# Tuning a minibinder against bacterial inosine-5'-monophosphate dehydrogenase

A single tyrosine provides the only aromatic ring in a mostly helical site of aliphatic, polar and charged side chains. The site belongs to the target, bacterial inosine-5'-monophosphate dehydrogenase, an enzyme of guanine nucleotide synthesis.

Target sequence, which may cover only one domain: MKNVAELLRIRPARIVSVKPEDTVLDAIKVLARENIGAAIVMTGDRLAGIFSERDYTRKVILQGRSSNTTRVEEIMTTTVVVVSPRTHTRECMALMTEKNIRHLPVVDQGRVTGMVSIRDIVGDIIADQDFTIEQLEHYISGQ

Starting minibinder, 80 residues long: GDDDDDDEDSEAIRKVAYNILDWFDELEEMAARGSESMREAIKEEMMELGEGMEGLKEDMTAEEKIEEIKRVVREELAAQ

The two are predicted to dock like this:
């Protein structure tokens, strides 16, 4: 049973933003440069959504669209739910399932300090072999 | 100039393709160790990536759909 802080093993948080009007190609170059899988999408001070490698793959690559003419706002995830460093991974998975989302920005003391993805949770479980499998089945069963 | 930008464009696209294929490898590893309920949830996660993708037919099995999704991602990787 881990919380968000333990799951992410928090180091200098890298939260970067892109704009809704950016091209998808320019946005994935930002993700690649920053070595992150997702960015928040901001219109001025307003959080408009989340842009991820999953969004790009699902909505651009696998749909045969052009990265250089598609805008972030056309394919971004607009449902945004935040969590705290103390939120448990079971609760994160429940939120992701309930809201049909794959990323949760982490807010600590009024500041976005990180982001949890379903991939982070799965990657941690895989790295922690047999003991982790029992814990995951408990989480999935809702116990 | 422009040639340098094209290289950076391709590198970013390749990185996404590698990351997605790595994600599928991670999911398959988890499925191999999990319950039947877990394996089914993982198949649904993988298939959702390709929802609406041209080339996926209703008569395909989950396994066939997942392999077609992987094939298209690999084609994008090879084109870069």
């Amino acid at each position: 049973m881990k919380n968000v802080a333990e799951l992410l093993r928090i180091r200098p948080a890298r939260i970067v933003s892109v704009k809704p009007e950016d091209t998808v190609l320019d946005a994935i170059k930002v993700l690649a440069r920053e070595n992150i899988g997702a960015a928040i999408v901001m219109t001025g001070d307003r959080l408009a959504g989340i842009f991820s490698e999953r969004d790009y793959t699902r909505k651009v690559i696998l749909q045969g669209r052009s990265s250089n003419t598609t805008r972030v706002e056309e394919i971004m995830t607009t449902t945004v739910v935040v969590v705290s460093p103390r939120t448990h991974t079971r609760e994160c998975m429940a939120l992701m399932t309930e809201k049909n989302i794959r990323h949760l920005p982490v807010v600590d003391q009024g500041r976005v300090t990180g982001m949890v993805s379903i991939r982070d949770i799965v990657g941690d479980i895989i790295a922690d072999q047999d003991f982790t499998i029992e814990q995951l089945e408990h989480y999935i069963s809702g116990q | 100039g422009d040639d340098d930008d094209d290289d950076e464009d391709s590198e970013a696209i390749r990185k996404v393709a590698y990351n997605i294929l790595d994600w599928f490898d991670e999911l398959e590893e988890m499925a191999a160790r999990g319950s039947e309920s877990m394996r089914e949830a993982i198949k649904e996660e993988m298939m959702e990536l390709g929802e609406g993708m041209e080339g996926l037919k209703e008569d395909m099995t989950a396994e066939e759909k997942i392999e077609e999704i992987k094939r298209v991602v690999r084609e994008e990787l090879a084109a870069q």

All structures and binding effects here are computational predictions, and none is an experimental measurement. Each candidate is a mutation of the template, meaning the best design so far, and is compared with it.

## Candidate 1

Q: Is the predicted binding of p.Gly50Ala stronger or weaker than the template's?

A: Far weaker, so the template stays. Binder Gly50, in helix 2, only grazes target Leu62, and with alanine the binder cannot be placed reliably. The methyl group may crowd its surroundings or restrict the backbone in this particular template, but the contacts do not establish a cause.

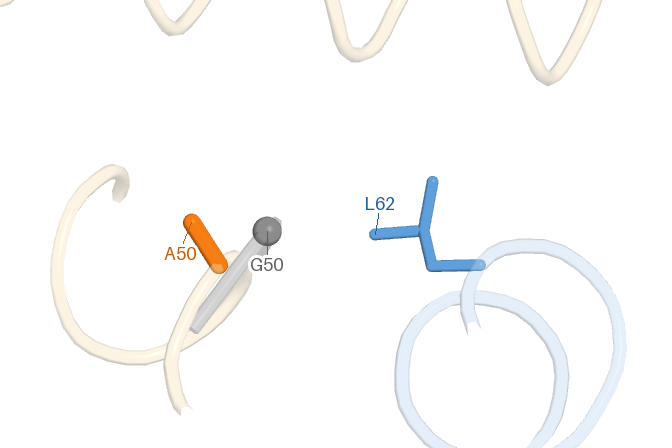
The p.Gly50Ala mutation beside target Leu62, with the old residue gray, the new one orange and the target's residues blue. Throughout, dashed lines are the polar contacts of just the one model drawn; the text counts only contacts that most of the models share.

## Candidate 2

Q: Does p.Glu45Asp retain less predicted affinity than the template?

A: Yes, it retains less and is dropped. Binder Glu45, in helix 2, forms a salt bridge with target Arg102. Aspartate pairs with both Arg102 and Arg54 of the target, and further contacts appear elsewhere. These gains do not explain the loss, although the shorter side chain may meet the arginines with poorer geometry.

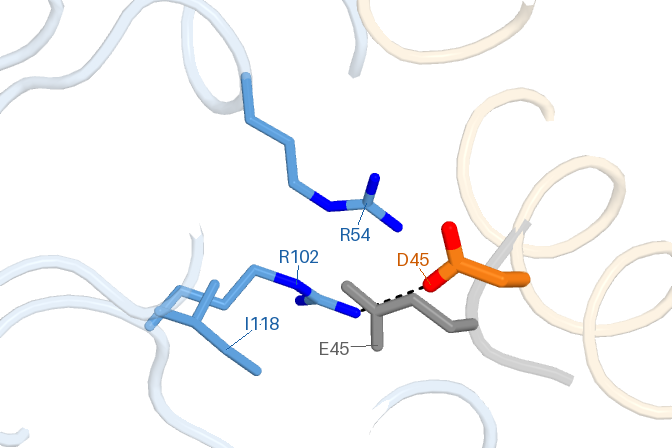
The p.Glu45Asp mutation with target Arg54, Arg102 and Ile118.

## Candidate 3

Q: Is p.Trp23Arg expected to be a stronger binder than the template?

A: No, far weaker, and tryptophan stays. Binder Trp23, in helix 1, lies against target Ile118, Arg119 and Val122. Arginine leaves no dependable model of the complex. It probably sacrifices a broad nonpolar contact while bringing positive charge toward target Arg119.

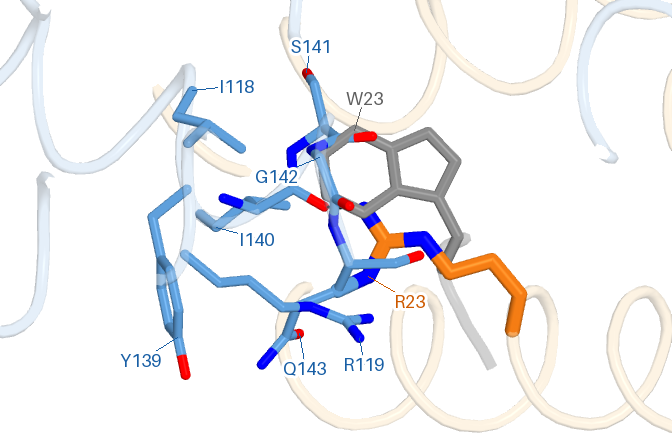
The p.Trp23Arg mutation with target Ile118, Arg119 and Tyr139 through Gln143.

## Candidate 4

Q: Does p.Met30Arg tend to improve or spoil modelled binding?

A: It spoils it severely and is discarded. Binder Met30, further along helix 1, nestles against target Val122, Ile126 and Leu136. With arginine, the binder's position becomes uncertain. A charged group is presumably costly to bury against these hydrocarbon side chains.

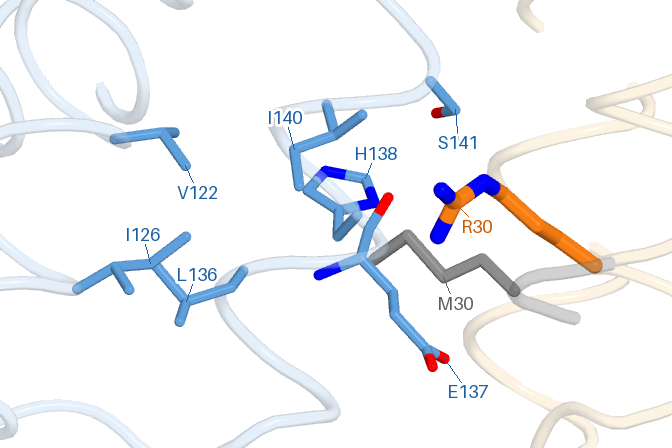
The p.Met30Arg mutation among target residues including Val122, Ile126 and Leu136.

## Candidate 5

Q: Which word fits the computed binding of p.Glu26Tyr: stronger or weaker?

A: Weaker, so glutamate stays. Binder Glu26, in helix 1, makes a salt bridge with target Arg119, whereas tyrosine merely brushes target Val122, Gly123 and Ile126. Elsewhere, binder Leu49 trades target Thr57 and Leu62 for Arg54. The ring's glancing contacts seem too little to repay the lost charge pair.

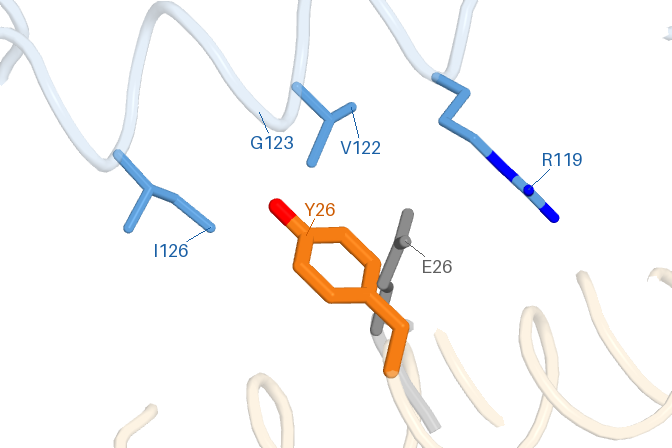
The p.Glu26Tyr mutation with target Arg119, Val122, Gly123 and Ile126.

## Candidate 6

Q: Is p.Glu8Ala predicted to retain less affinity than the template?

A: No, it retains about the same, and the template is unchanged. Binder Glu8, early in helix 1, rests against target Lys29 without a salt bridge. Alanine hardly reaches that lysine, while binder Asp22 gains a salt bridge with target Arg119. The original contact probably contributes little, or the new one offsets its loss.

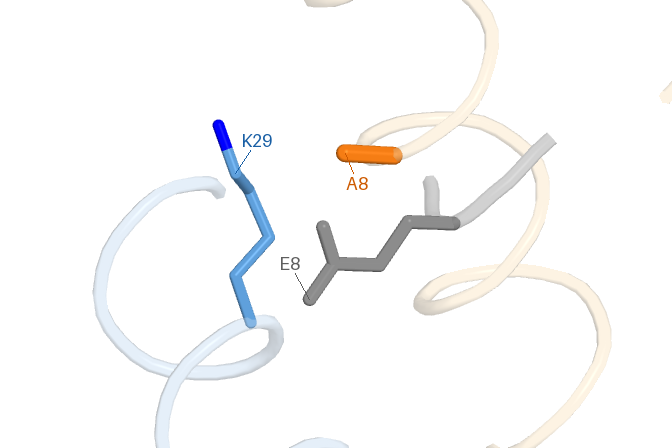
The p.Glu8Ala mutation beside target Lys29.

## Candidate 7

Q: Is p.Met30Glu a stronger binder than the template in the prediction?

A: No, far weaker, and methionine stays. Binder Met30 contacts target Val122, Ile126 and Leu136, but glutamate yields no trustworthy bound arrangement. Charges of both signs now fail here, suggesting that this patch needs a nonpolar partner.

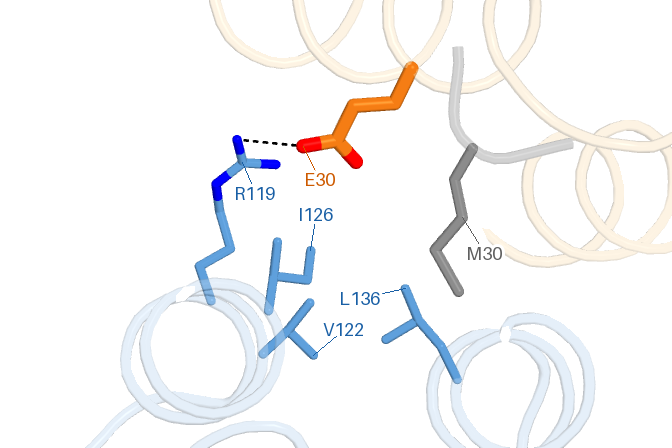
The p.Met30Glu mutation with target Arg119, Val122, Ile126 and Leu136.

## Candidate 8

Q: Would you expect p.Glu48Leu to improve or spoil predicted binding?

A: It spoils it badly and is dropped. Binder Glu48, in helix 2, forms salt bridges with target Arg54 and Arg102, and its backbone hydrogen-bonds to target Arg58. The leucine variant has no reliable placement, plausibly because a neutral side chain cannot balance this cluster of positive charge.

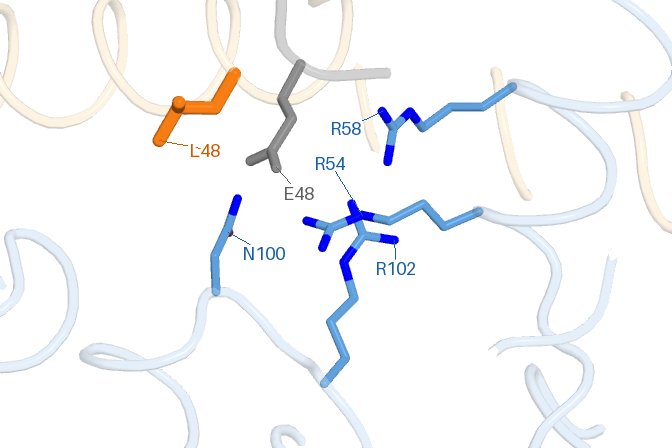
The p.Glu48Leu mutation with target Arg54, Arg58, Asn100 and Arg102.

## Candidate 9

Q: Pick the word for the modelled binding of p.Met53Tyr: stronger or weaker?

A: Far stronger, and this candidate becomes the template. Binder Met53, in the loop after helix 2, leans on target Leu62. Tyrosine keeps that partner, while binder Leu49 loses contact with it. A broad, rigid ring may cover the target leucine better or steady the loop, but the contacts alone do not explain so large a gain.

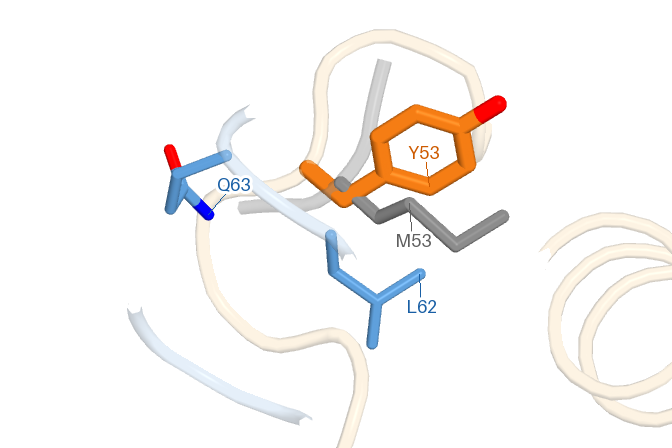
The p.Met53Tyr mutation with target Leu62 and Gln63.

## Candidate 10

Q: Does p.Val16Thr hold less computed affinity than the template?

A: Yes, it holds less, so valine stays. Binder Val16, in helix 1, fits against target Ile28, Glu53 and Tyr56. Threonine loses Ile28, and binder Lys15 loses its hydrogen bond to the backbone of target Ala32, although new contacts form elsewhere. Valine and threonine are similar in shape, so the likely cost is a hydroxyl where a methyl group suits better.

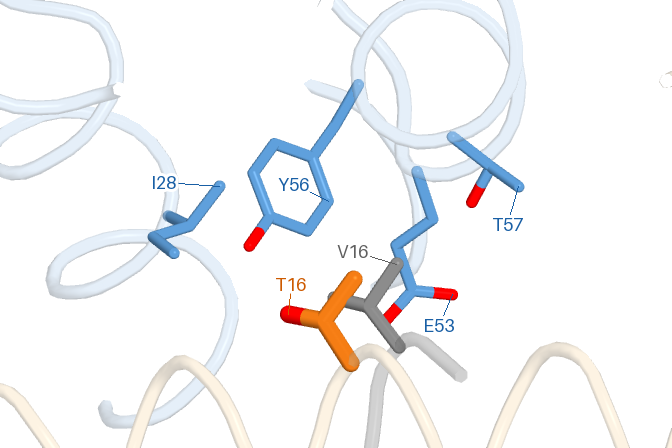
The p.Val16Thr mutation with target Ile28, Glu53, Tyr56 and Thr57.

## Candidate 11

Q: Is p.Ala17Leu predicted to be a stronger binder than the template?

A: Yes, stronger, and the template now carries p.Ala17Leu+p.Met53Tyr. Binder Ala17, in helix 1, has no consistent contact with the target, whereas leucine reaches target Tyr56. Hydrophobic packing against the ring appears to outweigh the contacts lost by binder Glu8, Ala12 and Ile20 with target Lys29, Ile28 and Thr57, respectively.

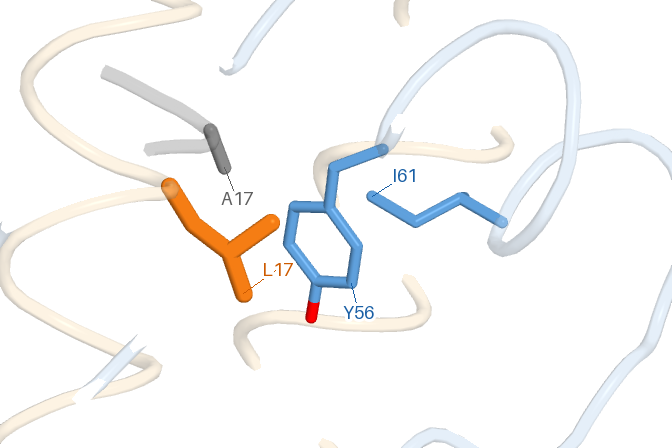
The p.Ala17Leu mutation with target Tyr56 and Ile61.

## Candidate 12

Q: Does p.Ile13Phe tend to improve or spoil computed binding?

A: It seems to do neither and is not adopted. Binder Ile13, in helix 1, touches target Leu25. Phenylalanine keeps that contact and adds target Ile28, Tyr56 and Ser67. There appears to be room for a ring, but the contacts do not reveal why its wider reach brings no benefit.

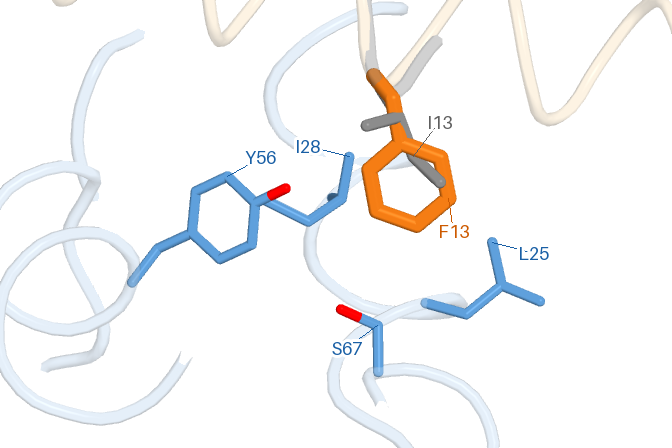
The p.Ile13Phe mutation with target Leu25, Ile28, Tyr56 and Ser67.

## Candidate 13

Q: On the current template, is the predicted binding of p.Gly50Ala stronger or weaker?

A: Neither; it is about equal, and glycine stays. Both residues only skim target Leu62, and binder Leu49 loses contact with target Thr57. The same mutation is very damaging in candidate 1, so its effect depends on the background. Perhaps p.Ala17Leu+p.Met53Tyr steadies the complex enough to tolerate it, though neither mutation can be credited alone.

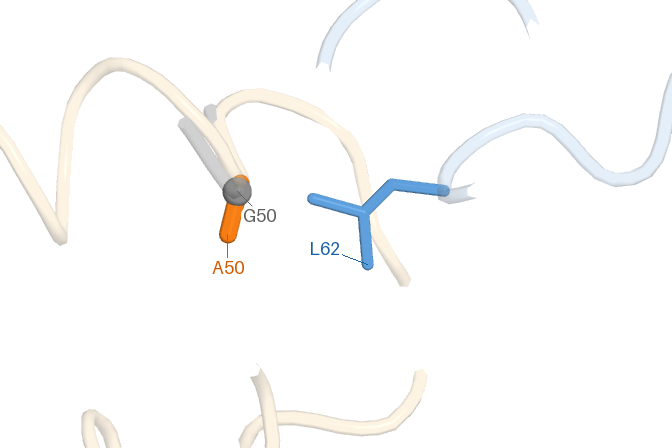
The p.Gly50Ala mutation beside target Leu62.

## Candidate 14

Q: Is p.Leu49Glu expected to retain less affinity than the template?

A: Yes, it retains less and is discarded. Binder Leu49, in helix 2, sits against target Thr57 and Arg58. Glutamate instead touches target Arg54 without forming a salt bridge. Meanwhile, binder Glu45 loses its bridge to target Arg54, and binder Glu48 its bridge to target Arg102. Another acid seems to disturb the existing pairs as well as removing nonpolar packing.

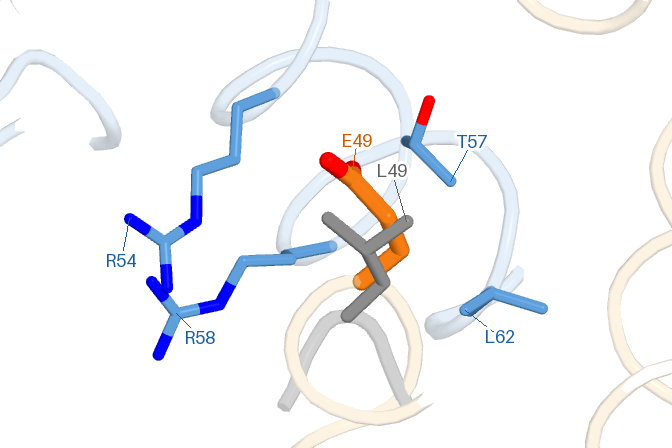
The p.Leu49Glu mutation with target Arg54, Thr57, Arg58 and Leu62.

## Candidate 15

Q: Is p.Gly52Thr modelled as a stronger binder than the template?

A: No, weaker, so glycine stays. At this binder loop position, both residues make only faint contact with target Gln63. With threonine, however, the binder shifts: its Asn19 loses a hydrogen bond to target Glu53, and its Trp23 and Glu26 lose their interactions with target Arg119. A branched side chain may resist a loop shape that glycine allows, with effects reaching helix 1.

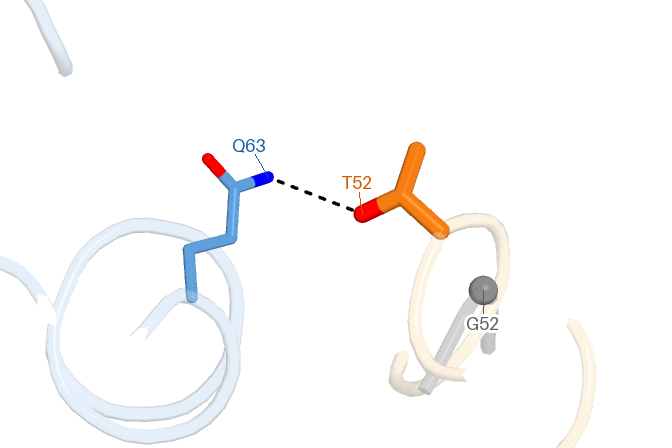
The p.Gly52Thr mutation beside target Gln63.

## Candidate 16

Q: Is p.Glu45Lys predicted to improve or spoil binding?

A: It tends to spoil it and is dropped. In this template, binder Glu45 pairs with target Arg54 and Arg102. Lysine hydrogen-bonds to target Asn100 but puts positive charge near Arg102, and binder Trp23 and Glu26 lose their hold on target Arg119. Together with candidate 2, this suggests that both the charge and the reach of glutamate matter.

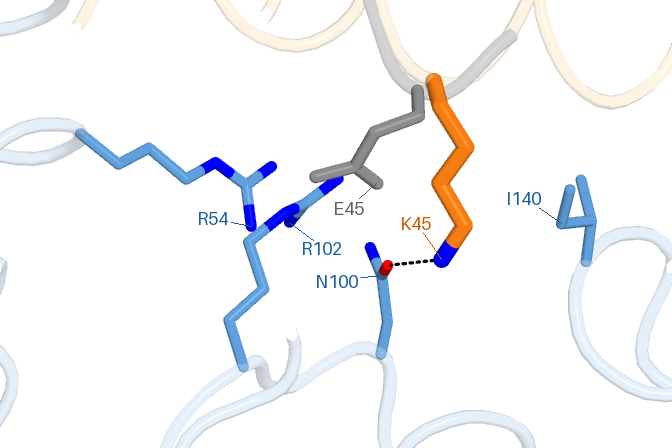
The p.Glu45Lys mutation with target Arg54, Asn100, Arg102 and Ile140.

## Candidate 17

Q: Which describes the computed binding of p.Trp23Asp: stronger or weaker?

A: Weaker, and tryptophan stays. Binder Trp23 lies against target Arg119. Aspartate forms a salt bridge with that arginine but also approaches the negative charge of target Glu53. Binder Glu48 loses its links to target Arg58 and Arg102 as well. As in candidate 3, a charge seems a poor replacement for the large ring, even with a partner available.

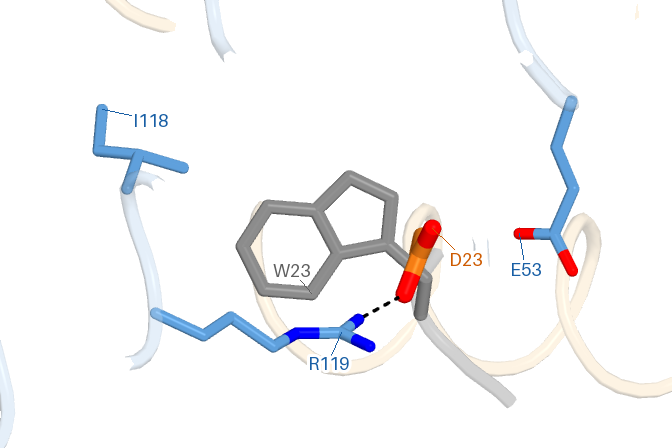
The p.Trp23Asp mutation with target Glu53, Ile118 and Arg119.

## Candidate 18

Q: Does p.Ala12Phe retain less modelled affinity than the template?

A: No, it retains about the same and is not carried forward. Binder Ala12, in helix 1, contacts target Lys29, and phenylalanine also reaches target Ala32 and Arg33. This largely charged edge of the site may offer a ring little hydrophobic reward.

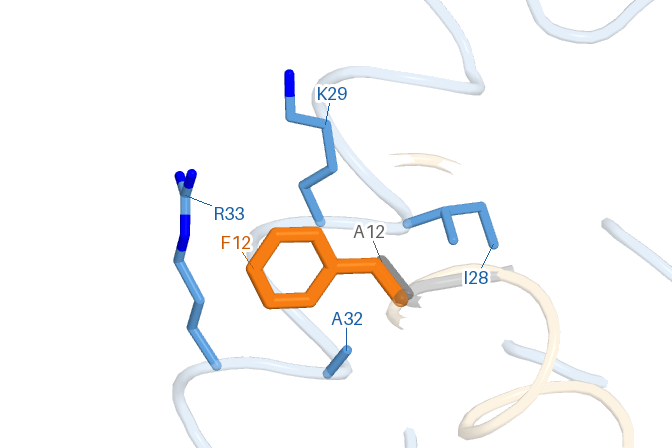
The p.Ala12Phe mutation with target Ile28, Lys29, Ala32 and Arg33.

## The resulting design

The best design carries p.Ala17Leu+p.Met53Tyr. It is predicted to bind far better than the starting design, and its interface is modelled with confidence.

Final sequence: GDDDDDDEDSEAIRKVLYNILDWFDELEEMAARGSESMREAIKEEMMELGEGYEGLKEDMTAEEKIEEIKRVVREELAAQ

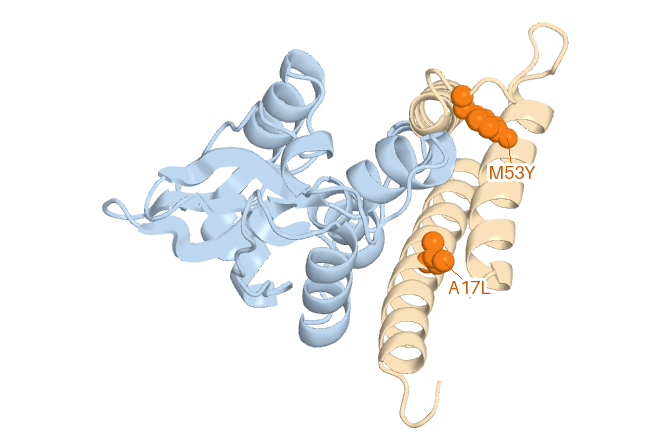
The whole final complex, with the target pale blue, the binder pale orange and the side chains changed by p.Ala17Leu+p.Met53Tyr as orange spheres.

## What this target wants from a binder

The predictions favor a largely nonpolar face on binder helix 1. Its Val16 and Leu17 meet target Tyr56, its Trp23 lies on target Arg119, and its Met30 covers target Val122 and Ile126. In the binder's loop, they strongly favor tyrosine over methionine at position 53, against target Leu62, and glycine over threonine at position 52.

They also favor well-placed glutamates opposite the target's arginines: binder Glu26 for target Arg119, and binder Glu45 and Glu48 for target Arg54 and Arg102. Beside these acids, binder Leu49 supplies nonpolar contact with target Thr57 and Arg58.

The predictions argue against charge at binder positions 23, 30 and 49, a hydroxyl at 16, loss of the acid at 26 or 48, and a shorter or positive side chain at 45. Aromatic bulk at binder position 12 or 13 is tolerated, but its extra contacts bring no predicted gain.